The target is a nucleotidyltransferase domain-containing protein from Bacillota.

Target sequence: MSKEVVQVRILELNHILEELRSALCHIFGNKLNHIWLYGSYARGDNDEESDLDILALVDLSKNELAAYRREVSDLSSELDLQYGVLLSIKLQDTETFHRYSDSLPFFQNVIKEGISIV

Starting binder sequence: NRFAEAVEEMIEILRENVDDPEIVESITNELREAAESGNEGDAFDIFDQVLDAIDDFEEKKKQ

Predicted complex (target, then binder):
């Protein structure tokens, strides 16, 4: 799959991803560090059963993030219903991500295959 | 498959850093079920358990 074909697929999802980015910015404000699209959508090998996999890096502690899981789950469900997607949002504290980004394969795969949503 | 490979690498890391065989077996089973279903989001949720297990053992060493 060429790089240009992958970029076209990302543009087709652009309105969903932009709405997601805006909603996460509203929830976390300046604590939102980064958003990664990862998994099959980022690789371009997704199918109708694939989740739209999102990793949100947040400048909050692991314990503080726990308080946001319900709100983010509700957001995911609303977007799923509105757009007919299988959205999967993982909240990750930035400190843990940076601590293990060179050693843990799930974080390595996000860096290798993921697409930054700014 | 990179996802399945990442799961097996995570299990190796778990075994190398966690001495409790019940914890290792439980997390291993969950990770392999996620790999079989192709559910990368579920694997990431289980991954928190791997990180917790690593952190718990590091804290005990400092005692």
């Amino acid at each position: 799959m060429s790089k240009e074909v992958v970029q076209v697929r990302i543009l087709e999802l652009n309105h969903i991803l932009e709405e997601l980015r805006s909603a996460l910015c509203h929830i976390f404000g300046n604590k939102l560090n980064h958003i990664w699209l990862y998994g099959s959508y980022a690789r371009g090998d997704n199918d109708e059963e694939s989740d739209l996999d999102i990793l949100a890096l947040v400048d909050l502690s692991k314990n503080e993030l726990a308080a946001y899981r319900r709100e983010v789950s509700d957001l995911s469900s609303e977007l799923d219903l509105q757009y007919g997607v299988l959205l999967s949002i993982k909240l990750q504290d930035t400190e843990t991500f940076h601590r293990y980004s060179d050693s843990l394969p799930f974080f390595q795969n996000v860096i290798k295959e993921g697409i930054s949503i700014v | 498959n990179r996802f399945a490979e990442a799961v097996e690498e995570m299990i190796e890391i778990l075994r190398e850093n966690v001495d409790d065989p019940e914890i290792v077996e439980s997390i291993t089973n969950e990770l392999r079920e996620a790999a079989e279903s192709g559910n990368e989001g579920d694997a990431f949720d289980i991954f928190d358990q791997v990180l917790d297990a690593i952190d718990d053992f590091e804290e005990k060493k400092k005692q």

All structures and binding effects described here come from computation rather than experiment.

## Trial 1

What happens on mutating binder phenylalanine 3 to leucine and glutamate 40 to proline? Phe3 rests against target Phe106, and Glu40 pairs with target Arg43 while lying near target Asp53.

Result: Predicted binding is reduced, and the variant cannot be placed reliably. Proline may disturb the binder's third helix, though either mutation could be responsible.

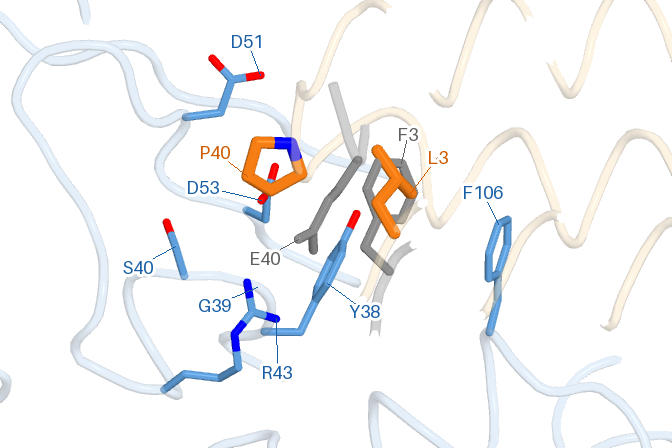
Glutamate 40 to proline and phenylalanine 3 to leucine, overlaid on the parent's pose, with old side chains gray, new ones orange and target residues, including Arg43 and Phe106, blue. Only one of the repeated predictions is pictured each time, with dashes for its possible hydrogen bonds; the description keeps to bonds found in a majority of the models.

## Trial 2

What about binder methionine 10 to phenylalanine with aspartate 55 to glutamate? Met10 touches target Leu104, Pro105 and Phe106, while Asp55 hydrogen-bonds to target Tyr100.

Result: The variant ranks lower, with an uncertain pose. The ring may crowd the site, or the longer acid may misalign the hydrogen bond.

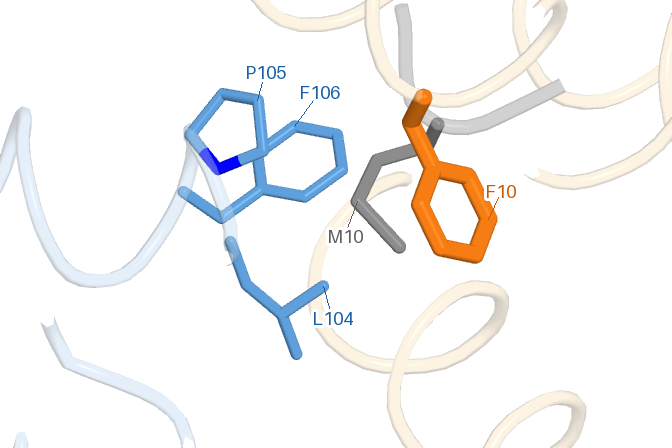
Methionine 10 to phenylalanine beside target Leu104, Pro105 and Phe106.

## Trial 3

How does the binder respond to glutamate 40 to phenylalanine, phenylalanine 44 to leucine and aspartate 52 to asparagine? The acids pair with target Arg43 and Lys62 respectively, and Phe44 sits among target Tyr38, Leu55, Phe106, Phe107 and Val110.

Result: Predicted affinity decreases. No dependable pose emerges, but leucine may underfill that hydrophobic patch.

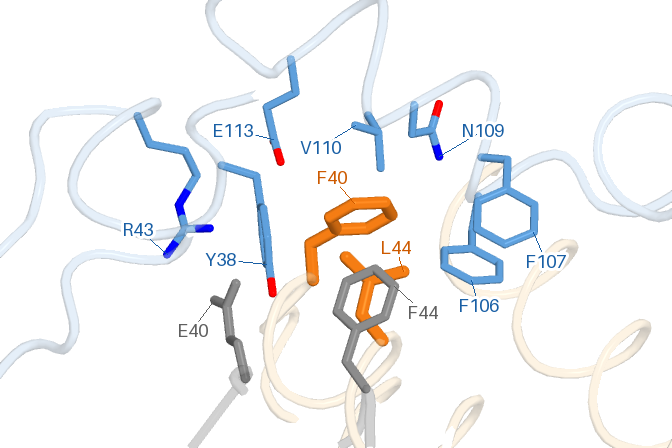
Phenylalanine 44 to leucine and glutamate 40 to phenylalanine near target Tyr38, Arg43 and Phe106.

## Trial 4

What follows from binder phenylalanine 3 to isoleucine, glutamate 9 to aspartate and glycine 41 to alanine? Phe3 meets target Phe106, Glu9 meets target Pro105, and Gly41 grazes target Tyr38, Asp53 and Ser88.

Result: This is a poorer predicted binder, and its placement is unclear. Smaller side chains at 3 and 9 might lose packing.

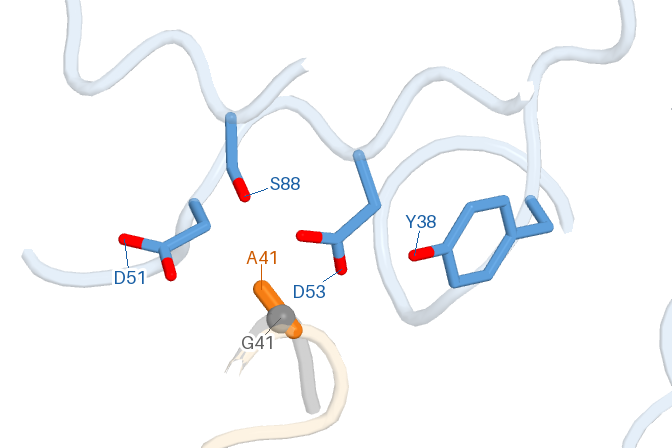
Glycine 41 to alanine near target Tyr38, Asp53 and Ser88.

## Trial 5

What comes of binder asparagine 17 to arginine and phenylalanine 44 to tryptophan? Asn17 has no lasting contact, while Phe44 occupies the hydrophobic patch around target Leu55 and Phe106.

Result: Predicted binding is improved, and this becomes the parent. Trp44 keeps the same neighbors and may fill the patch more fully. Arg17 brushes target Tyr100 and Ser103, and binder Leu51 gains contact with target Thr96 and Phe107.

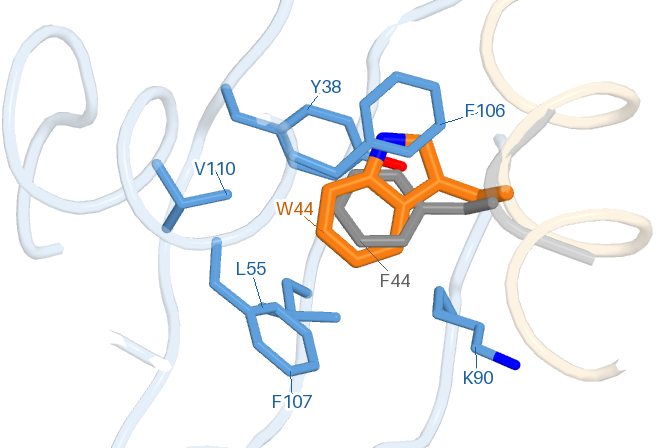
Phenylalanine 44 to tryptophan among target Tyr38, Leu55, Phe106 and Phe107.

## Trial 6

How do binder glutamate 9 to glutamine, aspartate 48 to glutamine and leucine 51 to phenylalanine fare? Glu9 touches target Pro105, Asp48 pairs with target Lys90, and Leu51 lies against target Thr96, Tyr100 and Phe107.

Result: Predicted affinity increases, and all three are carried forward. The binder shifts, bringing its Phe3 against target Lys90 and its Arg17 into a hydrogen bond with target Ser103. Gln9 adds a hydrogen bond to the backbone of target Phe106, Gln48 bonds to target Gln92 and touches target Lys62, and Phe51 keeps leucine's neighbors. The new bonds and larger ring may all contribute.

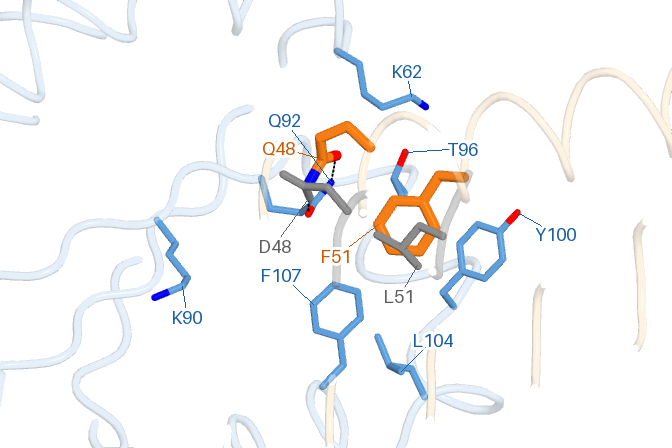
Leucine 51 to phenylalanine and aspartate 48 to glutamine near target Lys90, Gln92 and Tyr100.

## Trial 7

What is the effect of binder arginine 2 to phenylalanine, phenylalanine 3 to aspartate and arginine 17 to glutamate? Arg2 lies near the like-charged target Arg43, Phe3 touches target Lys90, and Arg17 bonds to target Ser103.

Result: The variant ranks far lower. Phe2 reaches target Phe106, but Asp3 and Glu17 find no stable partners, and binder Gln9 loses its backbone hydrogen bond. These losses probably outweigh the new packing.

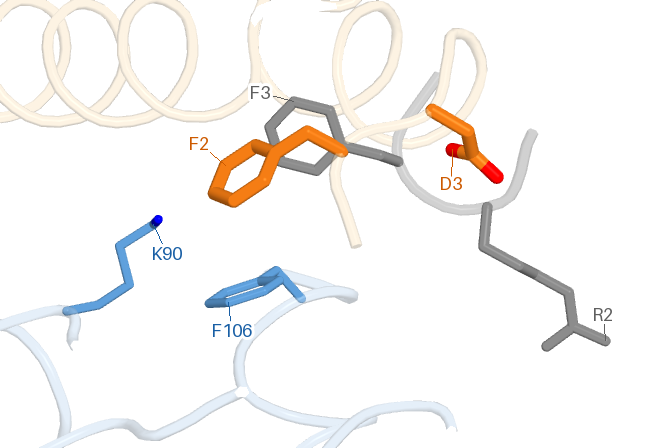
Arginine 2 to phenylalanine and phenylalanine 3 to aspartate near target Lys90 and Phe106, with the parent overlaid on the new pose.

## Trial 8

What about binder asparagine 1 to serine, methionine 10 to valine and glycine 41 to aspartate? Only Met10 has a steady contact, with target Leu104.

Result: This is a better predicted binder and becomes the parent. Val10 still touches target Leu104, which binder Phe51 now also reaches, while binder Trp44 loses target Phe107. Asp41 grazes target Arg69, and Ser1 stays free. Compact valine may let the helices settle around Leu104, though its effect is not isolated.

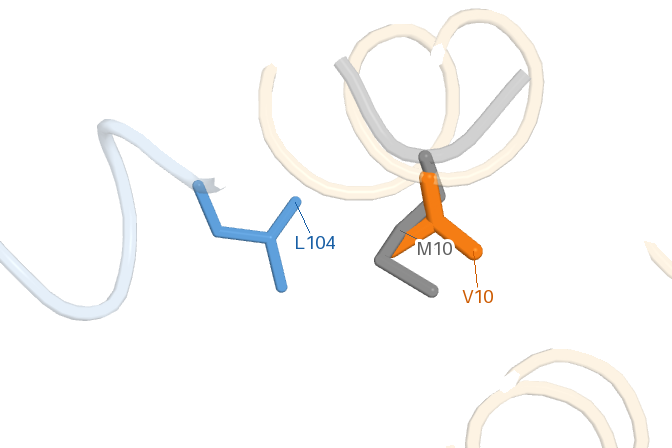
Methionine 10 to valine beside target Leu104.

## Trial 9

What happens with binder alanine 6 to isoleucine, asparagine 39 to aspartate and aspartate 52 to serine? Ala6 touches target Phe106, Asn39 has no steady partner, and Asp52 pairs with target Lys62.

Result: Predicted binding is essentially unchanged, so the parent stays. Ile6 keeps alanine's contact, Asp39 remains free, and Ser52 only skims Lys62, suggesting that this salt bridge is dispensable.

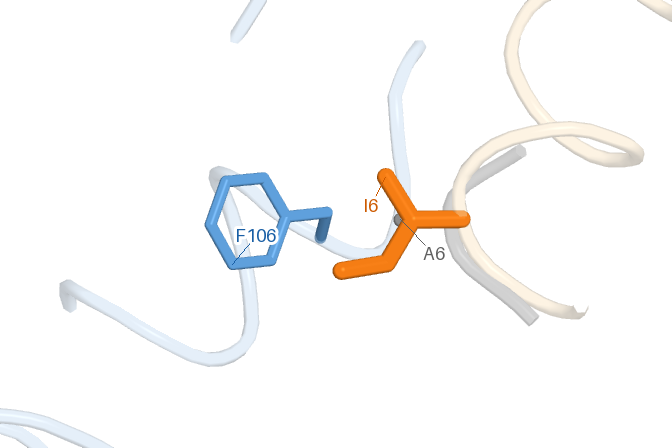
Alanine 6 to isoleucine beside target Phe106.

## Trial 10

How does binder alanine 6 to isoleucine fare alongside isoleucine 13 to valine and lysine 62 to alanine? Ala6 meets target Phe106, Ile13 meets target Tyr100, and the binder's own Lys62 has no lasting target contact.

Result: Predicted affinity decreases sharply. Ile6 retains Phe106, Val13 touches target Tyr100 and Ser103, and binder Phe51 loses target Leu104. These modest changes do not readily explain so large a drop.

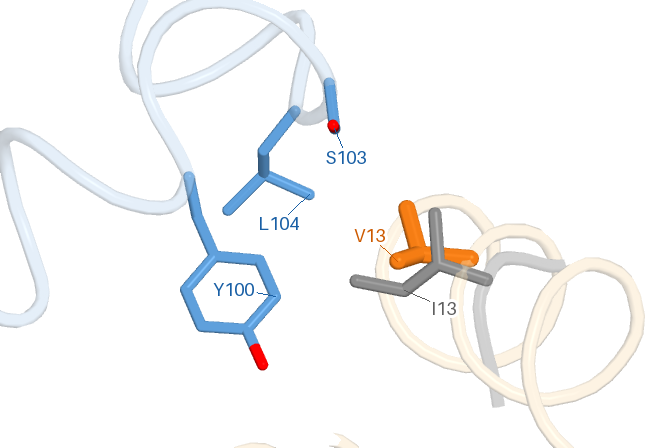
Isoleucine 13 to valine near target Tyr100, Ser103 and Leu104.

## Trial 11

What follows from binder isoleucine 13 to tryptophan, tryptophan 44 to asparagine and aspartate 45 to tryptophan? Ile13 touches target Tyr100, and Asp45 pairs with target Arg69. Trp44 lies against target Leu55, Lys90, Gln92 and Phe106 and hydrogen-bonds to the backbone of target Leu91.

Result: This is a far poorer predicted binder, without a reliable pose. Losing the large ring at 44 is a plausible cause, as is crowding by the new tryptophans.

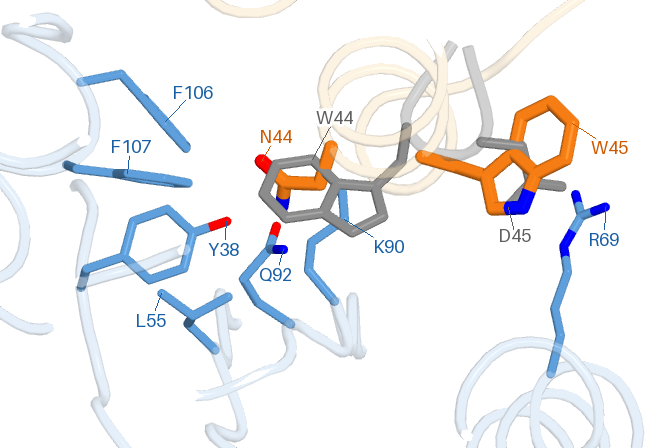
Tryptophan 44 to asparagine and aspartate 45 to tryptophan, overlaid on the parent's pose, near target Leu55, Arg69 and Phe106.

## Trial 12

What do binder glutamine 9 to valine and glutamate 40 to asparagine do? Gln9 touches target Pro105 and bonds to the backbone of target Phe106. Glu40 now pairs with target Lys90, close to target Asp51.

Result: Predicted binding is greatly reduced, and the pose is uncertain. Valine's side chain cannot hydrogen-bond and asparagine is uncharged, so both polar links are probably lost.

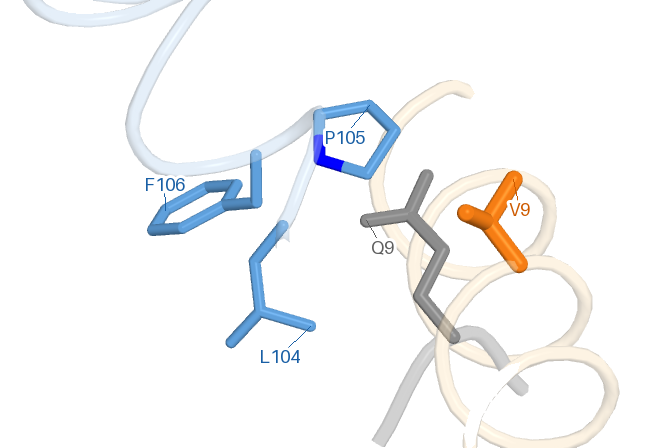
Glutamine 9 to valine beside target Pro105 and Phe106.

## Trial 13

What if binder glutamate 40 to asparagine comes instead with arginine 2 to isoleucine and glutamine 9 to arginine? Glu40 pairs with target Lys90, Arg2 lies near target Arg43, and Gln9 engages target Pro105 and Phe106.

Result: The design ranks much lower. Ile2 touches target Pro105 and Asn109, Arg9 bonds to the backbone of target Ser103, and binder Arg17 loses its bond to that serine. Asn40 has no steady partner, and binder Asp41 takes over Lys90. The replacement contacts apparently do not compensate.

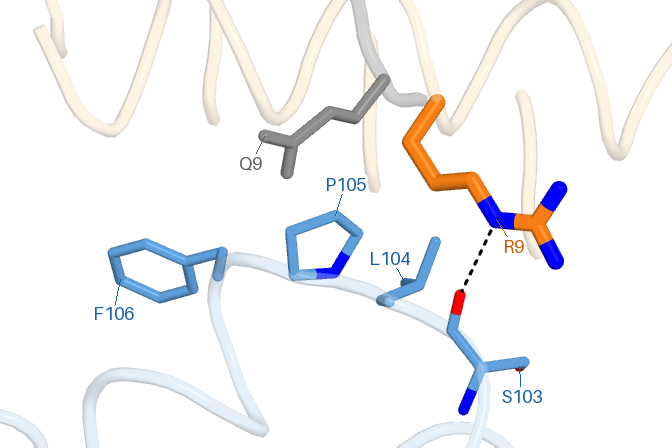
Glutamine 9 to arginine near target Ser103, Pro105 and Phe106.

## Trial 14

How does the binder take phenylalanine 3 to methionine, glutamate 40 to aspartate and aspartate 52 to serine? Phe3 and Glu40 both engage target Lys90, and Asp52 pairs with target Lys62.

Result: Predicted affinity decreases steeply. Each new residue makes only glancing contact with its lysine. Since Ser52 is tolerated in trial 9, positions 3 and 40 are the likelier causes, and aspartate may be too short for the salt bridge.

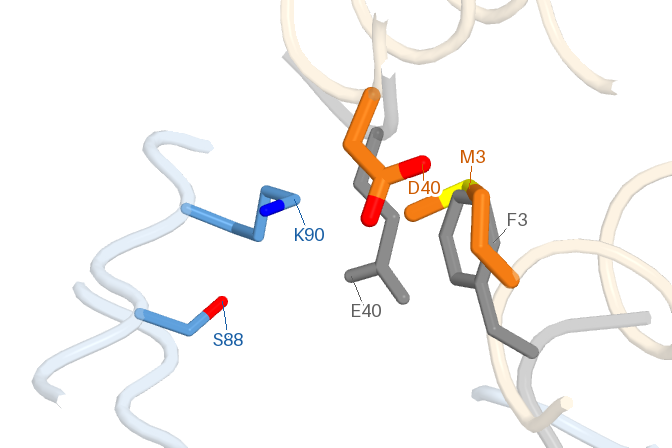
Glutamate 40 to aspartate and phenylalanine 3 to methionine near target Ser88 and Lys90.

## Trial 15

What comes of binder arginine 2 to asparagine with alanine 6 to isoleucine? Arg2 sits near target Arg43, and Ala6 touches target Phe106.

Result: The variant ranks about level with the parent, which is kept. Asn2 brushes Arg43 and Ile6 retains Phe106, so relieving the charge repulsion seems to offer little. As in trial 9, binder Phe3 leaves target Lys90 without evident cost.

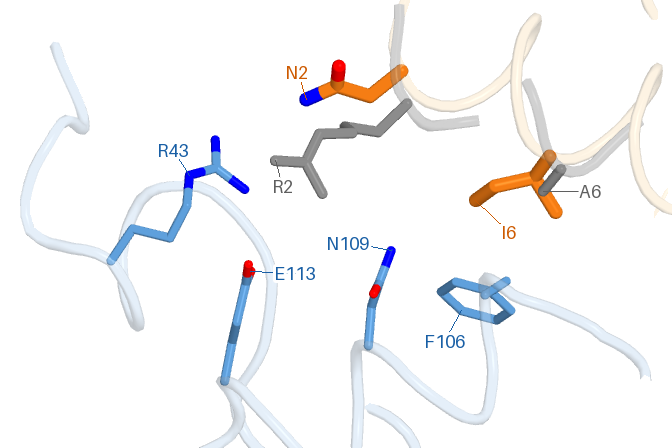
Alanine 6 to isoleucine and arginine 2 to asparagine near target Arg43 and Phe106.

## Trial 16

What about binder alanine 6 to isoleucine, glutamate 30 to histidine and phenylalanine 51 to proline? Ala6 meets target Phe106, and Glu30 has no steady partner. Phe51 lies against target Thr96, Tyr100, Leu104 and Phe107, its backbone hydrogen-bonding to Tyr100.

Result: Predicted binding is strongly reduced. Ile6 adds target Pro105 and Asn109, and His30 stays free, but Pro51 loses Phe107 and the hydrogen bond. Proline probably strains the third helix as well as removing the ring.

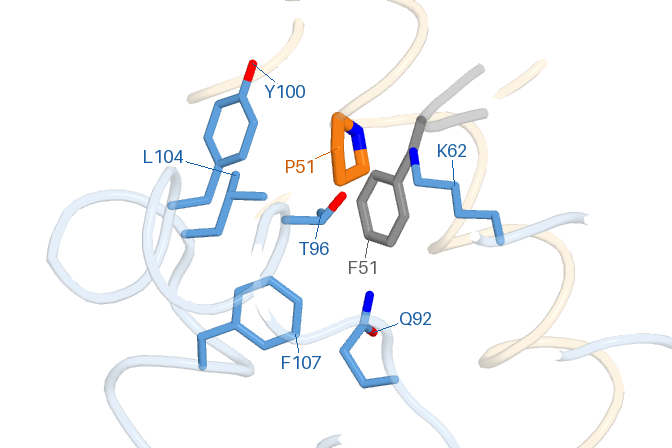
Phenylalanine 51 to proline among target Thr96, Tyr100, Leu104 and Phe107.

## What does this target want from a binder?

The best design combines the mutations of trials 5, 6 and 8 and is a far better predicted binder than the start.

Final sequence: SRFAEAVEQVIEILRERVDDPEIVESITNELREAAESGNEDDAWDIFQQVFDAIDDFEEKKKQ

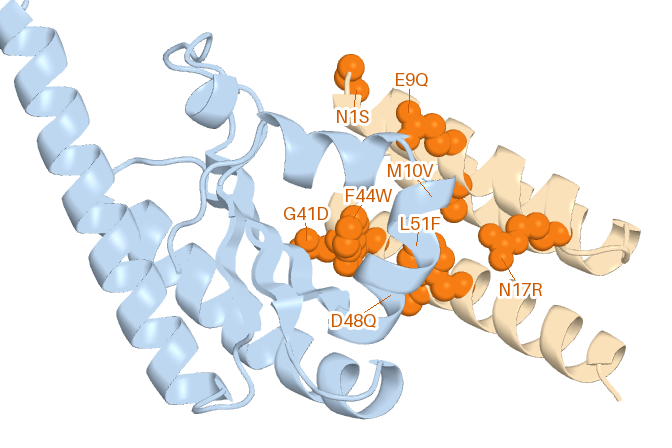
The final complex, with the target pale blue, the binder pale orange and side chains that differ from the start as orange spheres.

The predictions favor large aromatics on the binder's third helix: tryptophan at 44, against target Leu55 and Phe106, and phenylalanine at 51, against target Tyr100, Leu104 and Phe107. On the first helix, they favor Gln9 bonding to the target backbone, compact Val10 and Ile13 for packing, and Arg17 reaching target Ser103.

Around this core, binder Glu40, Asp45, Gln48 and Asp55 make polar links to target Lys90, Arg69, Gln92 and Arg99 respectively. Every variant replacing binder Glu40 or Phe3 ranks lower, whereas binder positions 2, 6, 39 and 52 tolerate some change.

The predictions disfavor proline in the third helix, smaller residues at 44, added bulk at 10, and giving up Gln9's hydrogen bond. Because mutations always come in groups here, each single-position preference remains an inference.